# Side-chain changes in a minibinder against a nucleoside-diphosphate-sugar epimerase

The target was a nucleoside-diphosphate-sugar epimerase from Pseudomonadota.

Target sequence: MVGAGDVAARAMRFLPKGVSVIALVRRPEAATAWRERGAKVLIADLDDRRGLRRLAGLAPWVWMLAPPPAEGMDDPRSKRLAAALARGGRRPRRLVYVGTSGIYGDRGGAWVRESDPPRPQTGRGKRRLAAERRWRTFARRLGVRLSILRAPGIYAEDRWPLERLRRGWPLPQEPVWTNHIHADDLARALWLATFRGASLRAYHVVDRSALTLSEFYERLAETFDLPAPPRLPLADALAAVPPATASFMRESRRLRSERLREELRLCLRHPTVEGVLAAIAARRETRGQLEEPSRAATGQGARSAGCETYQPR

Starting binder: MKKKKVKIQLIIPLGGDDPILVLTFESDNPEHLKSMKEFLEKMVKMSDKDPELKKELEEIIKKNF

Backbone model:
């Protein structure tokens, strides 16, 4: 599973020369690791208003990647950060919030547009909806241009959820539709939303994969030479997995991508999970045959009409 | 010689025990300034359907480059 730090790092590859990093860390113990990565470090209590006062008036641009805390029905981090960012005479000009498609709850496999009302059915989804509402209030009150990116399952070539396969937890026979986005494409969407996102508007950041949960894990098992779990009727599969896993298996939906394509004009570098897995499988077969590496495909991104690519320097 | 530093910042809260990152460009180095100017010019092109942002970016370029 890809986290906020990894997405931020991928997005930072597009920065111009001469950008420095200041890391505001909670604990002195974390300072050494961030200094080794080349950051300057300041120690601050990021859960307290006084620790956040250094953010007042600093930046015109904010990428809010922080998830809510694991408990409660609210997002006190977003509340404290919004208050800190509102202090001083200089407010942010642009804010991009990265939330989740989990706010929709189960839709029985139906297609969902960004305009469909949220219906979260988990504490996690409720906290994410609360965070969206807080940033909308902040943006309206201060005239901040806010775009919301609703991301589904974030993956990368070295970040597959293989532990589920190793545990052997069963898969449902019934279709449970999944949605994905490659971490590089989410990072590119951050930049595009910053400069193309309409204010107070949400965007699904979703690729063109067409996989049920079972198809996704069966393809992973095949690609990585792991045993495929059995398929059971959904009710039996739900009873045989931990509650957290069951909560994801209960929610079936398919996300529309028209806003991503037409408004942000993102050219997906990784259009489907299926394609990424096929490329991995091809490399593993070539390596097993000890064939000359010079025959390996050299991929080049393709630009289609109506989408634009941002290239790093 | 008059030295003016261009200052542009991006704040990225990461959550949990992870830090808040503050990305800062503040430089009078000619290569950094060229790189940042090129970056901002790309952002102007990306902002083709947002006249208010486009104007803001063009003003930043005009004042600093």
């Amino acid at each position: 599973m890809v986290g906020a730090g990894d997405v931020a790092a991928r997005a930072m590859r597009f920065l111009p020369k001469g950008v420095s990093v200041i890391a505001l860390v909670r604990r002195p113990e974390a300072a050494t690791a961030w200094r080794e990565r080349g950051a300057k470090v300041l120690i601050a209590d990021l859960d307290d208003r006084r620790g956040l006062r250094r953010l007042a008036g600093l930046a015109p641009w904010v990428w809010m990647l922080a998830p809510p805390p694991a408990e409660g029905m609210d997002d006190p981090r977003s509340k404290r950060l919004a208050a800190a960012l509102a202090r001083g005479g200089r407010r942010p000009r642009r804010l991009v919030y990265v939330g989740t498609s989990g706010i929709y709850g189960d839709r029985g496999g139906a297609w969902v547009r960004e305009s469909d009302p949220p219906r979260p059915q988990t504490g996690r989804g409720k906290r994410r909806l609360a965070a969206e509402r807080r940033w909308r209030t902040f943006a309206r009150r201060l005239g901040v241009r806010l775009s919301i990116l609703r991301a589904p399952g974030i993956y990368a070539e070295d970040r597959w959820p293989l532990e589920r396969l190793r545990r052997g937890w069963p898969l449902p026979q019934e279709p449970v539709w999944t949605n994905h986005i490659h971490a590089d494409d989410l990072a590119r969407a951050l930049w595009l939303a910053t400069f193309r996102g309409a204010s107070l508007r949400a965007y699904h950041v979703v690729d063109r994969s067409a996989l049920t949960l079972s198809e996704f894990y069966e393809r992973l098992a095949e690609t990585f030479d792991l045993p495929a779990p059995p398929r059971l009727p959904l009710a039996d599969a739900l009873a045989a997995v931990p509650p957290a896993t069951a909560s994801f298996m209960r929610e079936s939906r398919r996300l529309r991508s028209e806003r991503l394509r037409e408004e942000l004009r993102l050219c997906l570098r990784h259009p489907t999970v299926e394609g990424v897995l096929a490329a991995i499988a091809a490399r593993r077969e070539t390596r097993g045959q000890l064939e000359e590496p010079s025959r390996a495909a050299t991929g080049q991104g393709a630009r289609s009409a109506g989408c634009e690519t941002y290239q790093p320097r | 010689m008059k030295k003016k530093k261009v200052k542009i910042q991006l704040i990225i809260p990461l959550g949990g025990d992870d830090p808040i990152l503050v990305l800062t460009f503040e430089s009078d180095n000619p290569e950094h300034l060229k790189s940042m100017k090129e970056f901002l010019e790309k952002m102007v092109k990306m902002s083709d359907k947002d006249p208010e942002l486009k104007k803001e970016l063009e003003e930043i370029i005009k004042k600093n480059f």

All structures and outcomes here were computed predictions, and none was tested experimentally.

## The first strand and the loop between the helices

Once L10I+S35E was made, the predicted interaction stayed about as in the starting design, which remained the parent. On the binder's first strand, Ile10 still lay against target Trp61 and Trp63 but traded Val62 for Trp191. In its first helix, Glu35 hydrogen-bonded to the backbone of target Lys17, just as serine had.

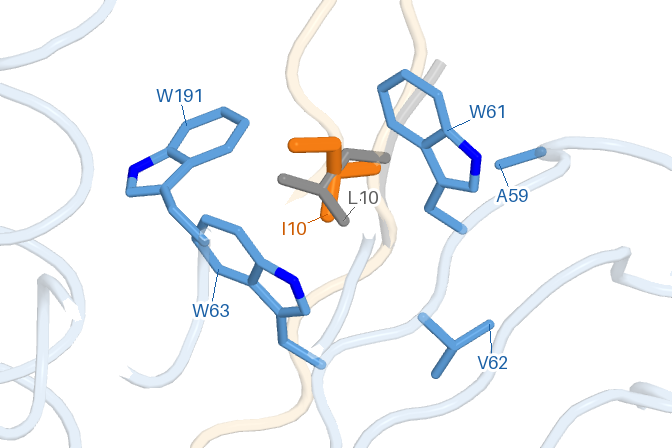
L10I, with the old side chain gray, the new one orange, and target residues including Trp61, Trp63 and Trp191 blue. Here and below, any dashes link polar atoms that lie close in one sampled model; a bond that most other predictions lack is treated as absent in the text.

For this binder, D48N was predicted to be binding-neutral, and it was not kept. Binder loop residue Asp48 had formed a salt bridge with target Arg265, whereas asparagine found no stable partner. That bridge apparently contributed little.

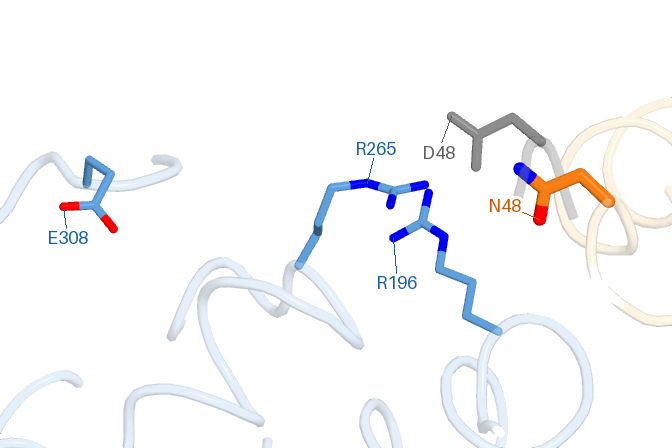
D48N with target Arg196, Arg265 and Glu308.

## The two strands and their turn

With P19G+K42E introduced, the predicted affinity rose, and this design became the parent. Pro19, on the binder's second strand, had rested against target Ala23, Val25 and Trp34. Glycine only grazed target Leu24 and Leu46, but the backbone of binder Asp18 gained a hydrogen bond to target Trp34. Binder Glu42 lost the lysine's faint contacts with target Gln311 and Arg313. A more flexible strand or less positive charge near that arginine might have helped, but the step did not separate the two.

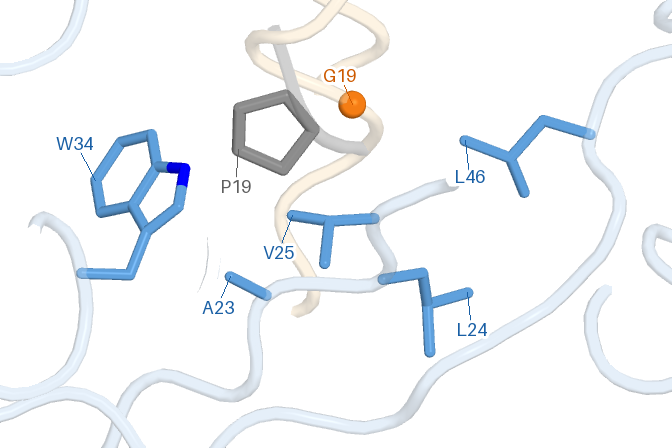
P19G with target Ala23, Leu24, Val25, Trp34 and Leu46.

Making G16R undermined the modelled interaction, so the parent stayed. Binder Gly16 had just brushed target Arg77. An arginine there brought two positive charges close together, making repulsion the likely cause.

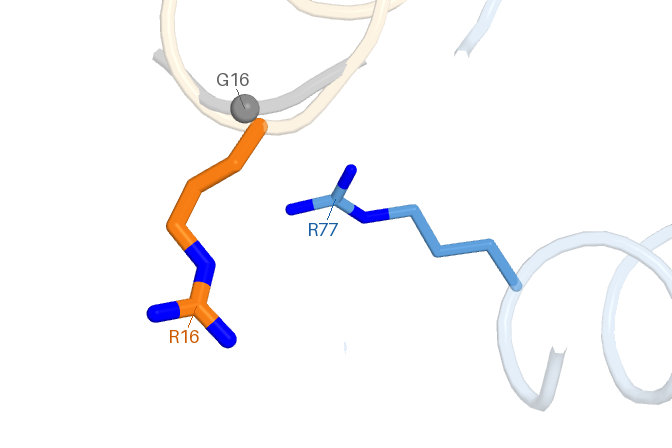
G16R with target Arg77.

L14I+L21P hindered predicted binding and was dropped. Binder Ile14 kept target Ala4 and Gly5 but lost the leucine's reach to Trp34 and Leu65. Binder Pro21 kept target Met12 and Trp34 but lost Ala23. Proline also lacks a backbone NH and often distorts strands, though either change could have been responsible.

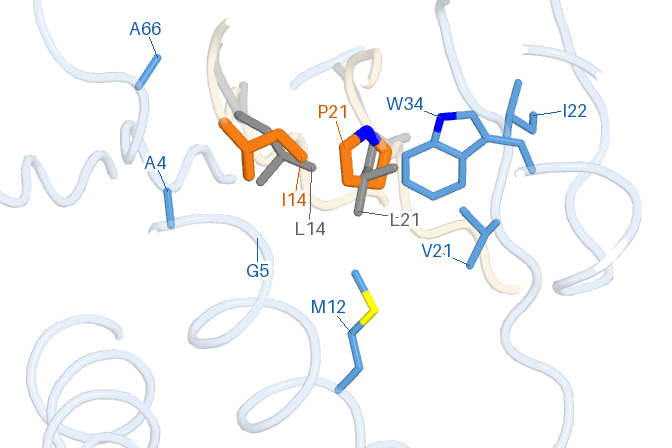
L14I+L21P with target residues including Ala4, Gly5, Met12 and Trp34.

## Around the target's tryptophans

With L10M+D50T, the computed affinity rose, giving a new parent. Binder Met10 stayed against target Trp61 and Trp63, without the leucine's Val62 contact. Binder Thr50 gave up the aspartate's salt bridges to target Arg94 and Arg145, instead hydrogen-bonding to the backbone of Phe195 and leaning on Arg196. The gain could have come from either position, but those salt bridges were evidently replaceable.

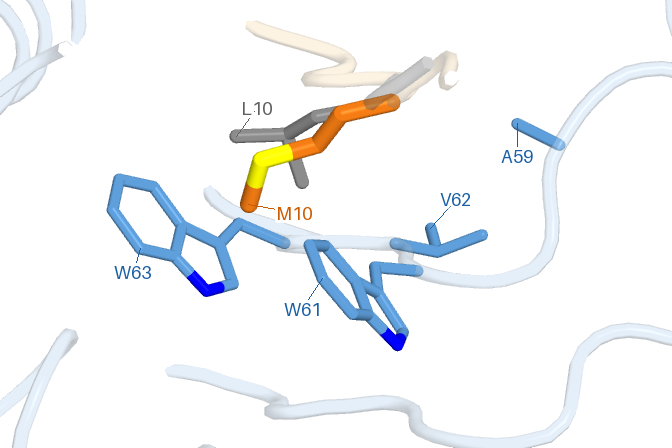
L10M with target Ala59, Trp61, Val62 and Trp63.

Once L21Y was made, the predicted interaction was preserved, and the parent stood. Like leucine, binder Tyr21 met target Met12 and Trp34, but it exchanged Ala23 for Val21. Meanwhile, binder Leu14 and Leu23 lost some contacts, so the larger ring seemed to redistribute packing without improving it.

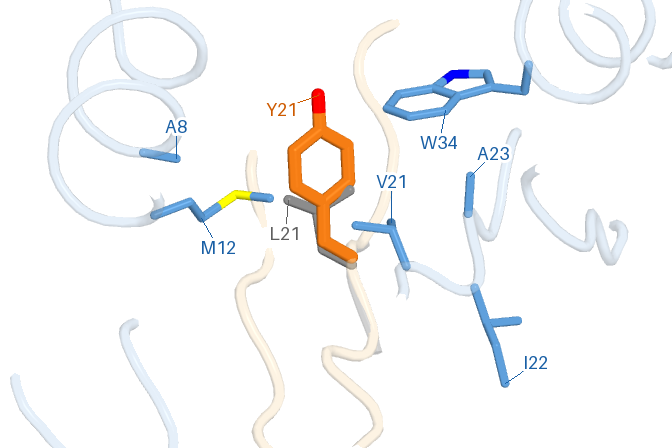
L21Y with target residues including Met12, Val21, Ala23 and Trp34.

F39D+K49R severely hindered modelled binding and was discarded. In the binder's first helix, Phe39 had touched both Pro16 and Trp191 of the target, while aspartate reached only Pro16. Binder Arg49 gained a hydrogen bond to the backbone of target Glu262 but placed its charge near Arg265, which the lysine had hardly contacted. Both a carboxylate on a hydrophobic patch and repulsion in the loop were plausible costs.

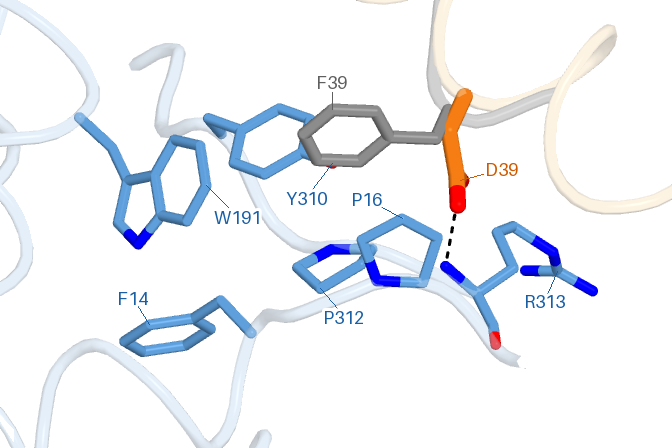
F39D with target residues including Pro16, Trp191 and Tyr310.

With M10I introduced, the expected affinity fell, so binder Met10 stayed. Both side chains contacted target Trp61 and Trp63, but the binder's second strand lost contacts with target Met12, Leu15 and Leu24. Flexible, unbranched methionine may have let both strands settle better. Since isoleucine had earlier looked comparable to leucine, this suggested that methionine contributed to the L10M+D50T gain.

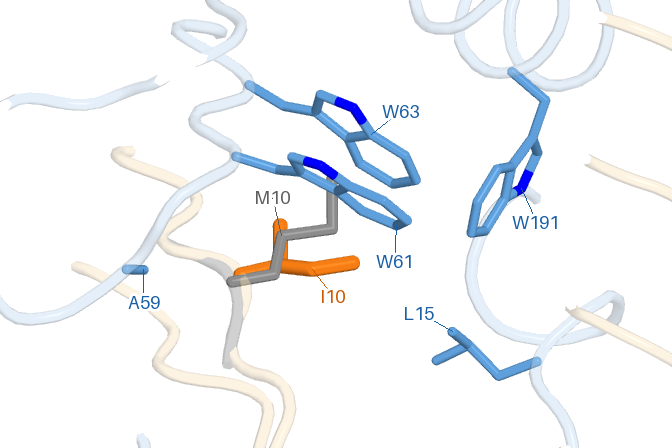
M10I with target residues including Trp61, Trp63 and Trp191.

## The helices and the strand beside them

L40M left the computed interaction about as in the parent and was not adopted. Binder Leu40 had only skimmed target Trp61, and methionine made no lasting contact, so the interface probably depended little on this position.

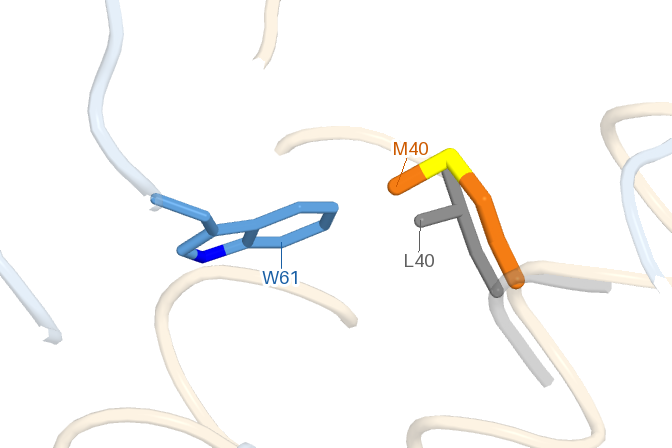
L40M with target Trp61.

For this binder, F25Y+F39L was predicted to hinder binding greatly, and it was dropped. Binder Tyr25 kept the phenylalanine's contacts with target Gly18 and Val19. Binder Leu39 kept target Pro16 but swapped Trp191 for Pro312, and the first helix lost contacts with target Lys17. Both steps that removed binder Phe39 thus lost its tryptophan contact and fared far worse. That pointed to a need for the aromatic ring, although neither changed it alone.

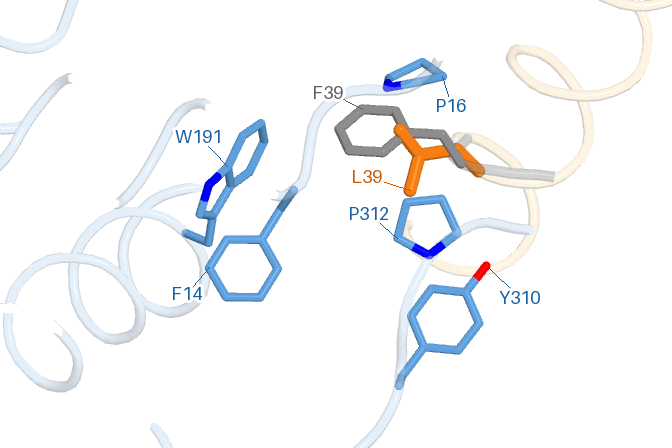
F39L with target residues including Pro16, Trp191 and Pro312.

With P13L+L57K, the predicted affinity fell sharply, and the parent was retained. Binder Leu13 kept the proline's contacts and added target Val62 and a backbone hydrogen bond with Trp63. In the binder's second helix, Leu57 had lain against target Trp61 and Phe195, whereas lysine kept only Phe195. A charge beside these rings, or crowding by the leucine, may have outweighed the added contacts.

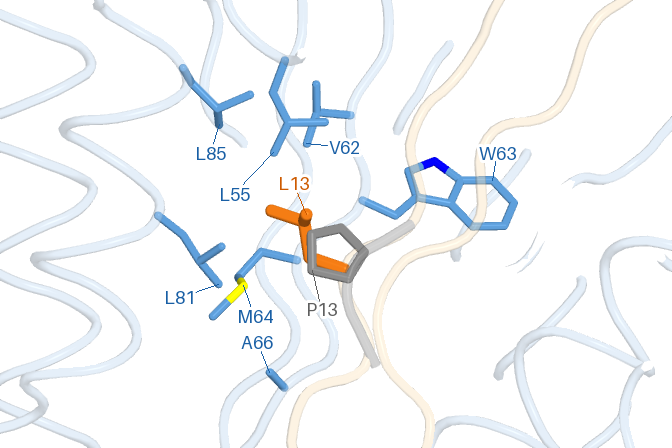
P13L with target residues including Val62, Trp63, Met64 and Leu81.

Once L57I was made, the modelled interaction was essentially preserved, and the parent stayed. Binder Ile57 also kept target Phe195 and lost Trp61, so that lost contact alone was unlikely to explain the previous step's fall.

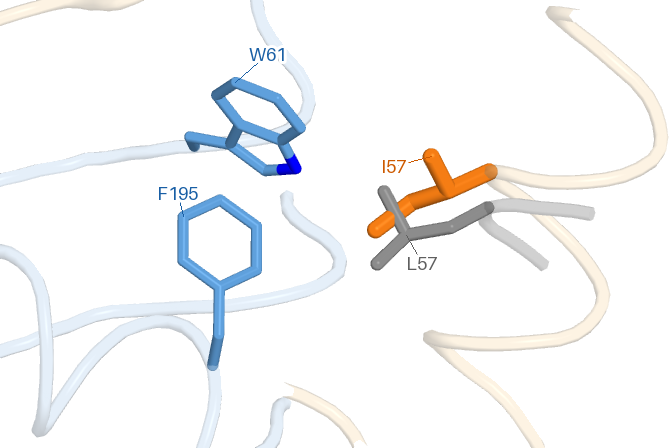
L57I with target Trp61 and Phe195.

I11Y+M43E strongly hindered predicted binding and was not kept. Binder Tyr11 preserved the backbone pairing with target Trp61 and Trp63, but lost Leu58 and reached Val62 and Leu85. Binder Glu43 put a carboxylate against target Phe195, where methionine had been, and neighbouring binder Met46 lost target Leu192 and Phe195. Burying a charge was a likely penalty, though the bulkier tyrosine could also have mattered.

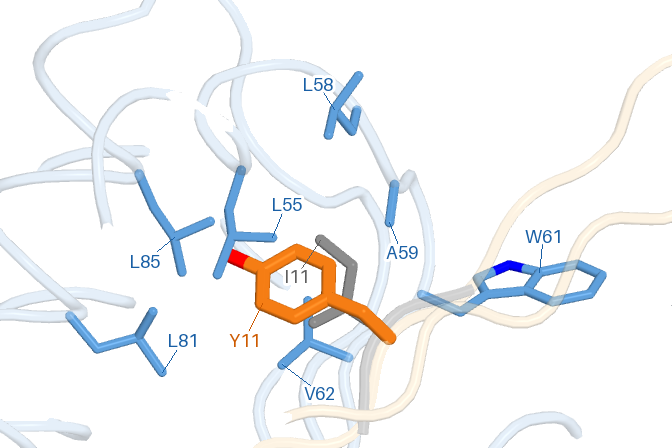
I11Y with target residues including Leu55, Leu58, Val62 and Leu85.

With P13A introduced, the computed affinity rose, and the change entered the parent. Binder Ala13 lost the proline's contact with target Leu81, but kept Met64 and the backbone hydrogen bonds with Leu65 and Ala66. It added one with target Trp63, and binder residues 10 to 12 gained hydrophobic contacts. Restoring the NH that proline lacks probably improved strand pairing. Leucine had made the same bond, so its bulk or the accompanying L57K presumably masked the benefit.

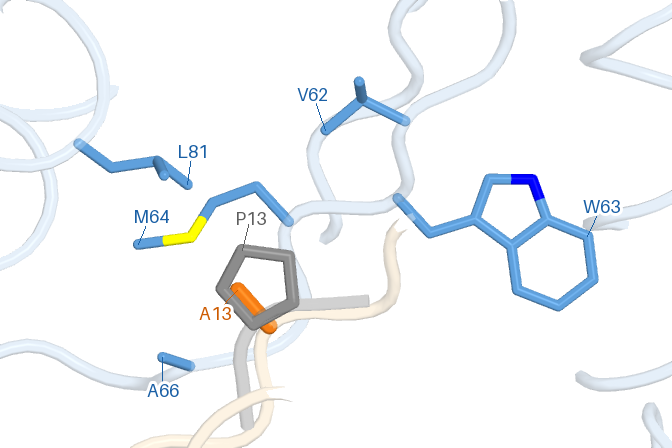
P13A with target Val62, Trp63, Met64, Ala66 and Leu81.

E52R was binding-neutral in the prediction and was left out. Binder Glu52 had made only marginal contact with target Arg145, and arginine had no steady partner, consistent with a peripheral position.

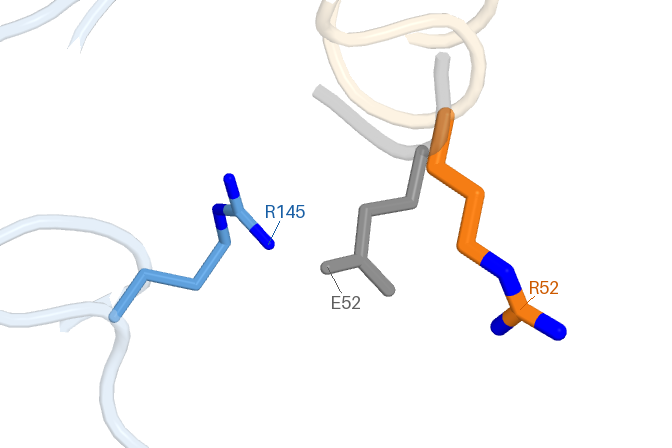
E52R with target Arg145.

## The whole interface

The best design carried L10M+P13A+P19G+K42E+D50T. It was predicted to bind far better than the start, with a confidently modelled interface.

Final binder: MKKKKVKIQMIIALGGDDGILVLTFESDNPEHLKSMKEFLEEMVKMSDKTPELKKELEEIIKKNF

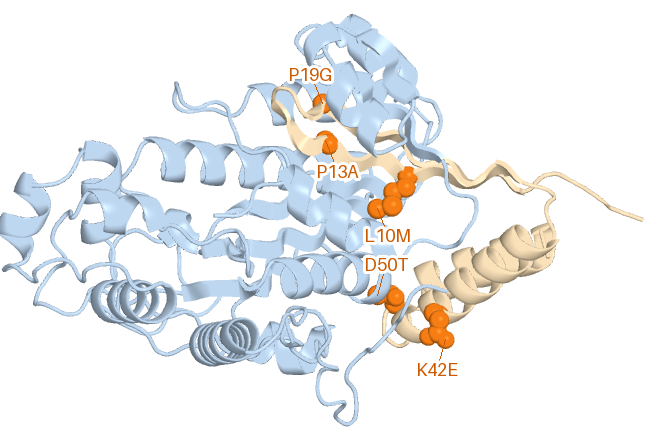
The final complex, with the target pale blue, the binder pale orange and side chains that differ from the start as orange spheres.

The predictions favored a binder whose two strands paired with the target's backbone, along Trp61 to Ala66 and Ser20 to Leu24. On the binder's first strand, they preferred flexible methionine at 10 and small alanine, with its free NH, at 13. Aliphatic Ile11 and Leu14 were worth keeping, as were Gly19, Glu42 and Thr50 elsewhere in the binder, though the evidence for these came from paired changes.

On the binder's helices, the predictions favored aromatic Phe39 against target Pro16 and Trp191, and hydrophobic side chains at 43 and 57 around target Phe195, again largely judging from paired changes. Salt bridges from the binder's loop appeared dispensable. The things to avoid were charges on that hydrophobic helical face, positive charge near target Arg77, and probably proline within the pairing strands.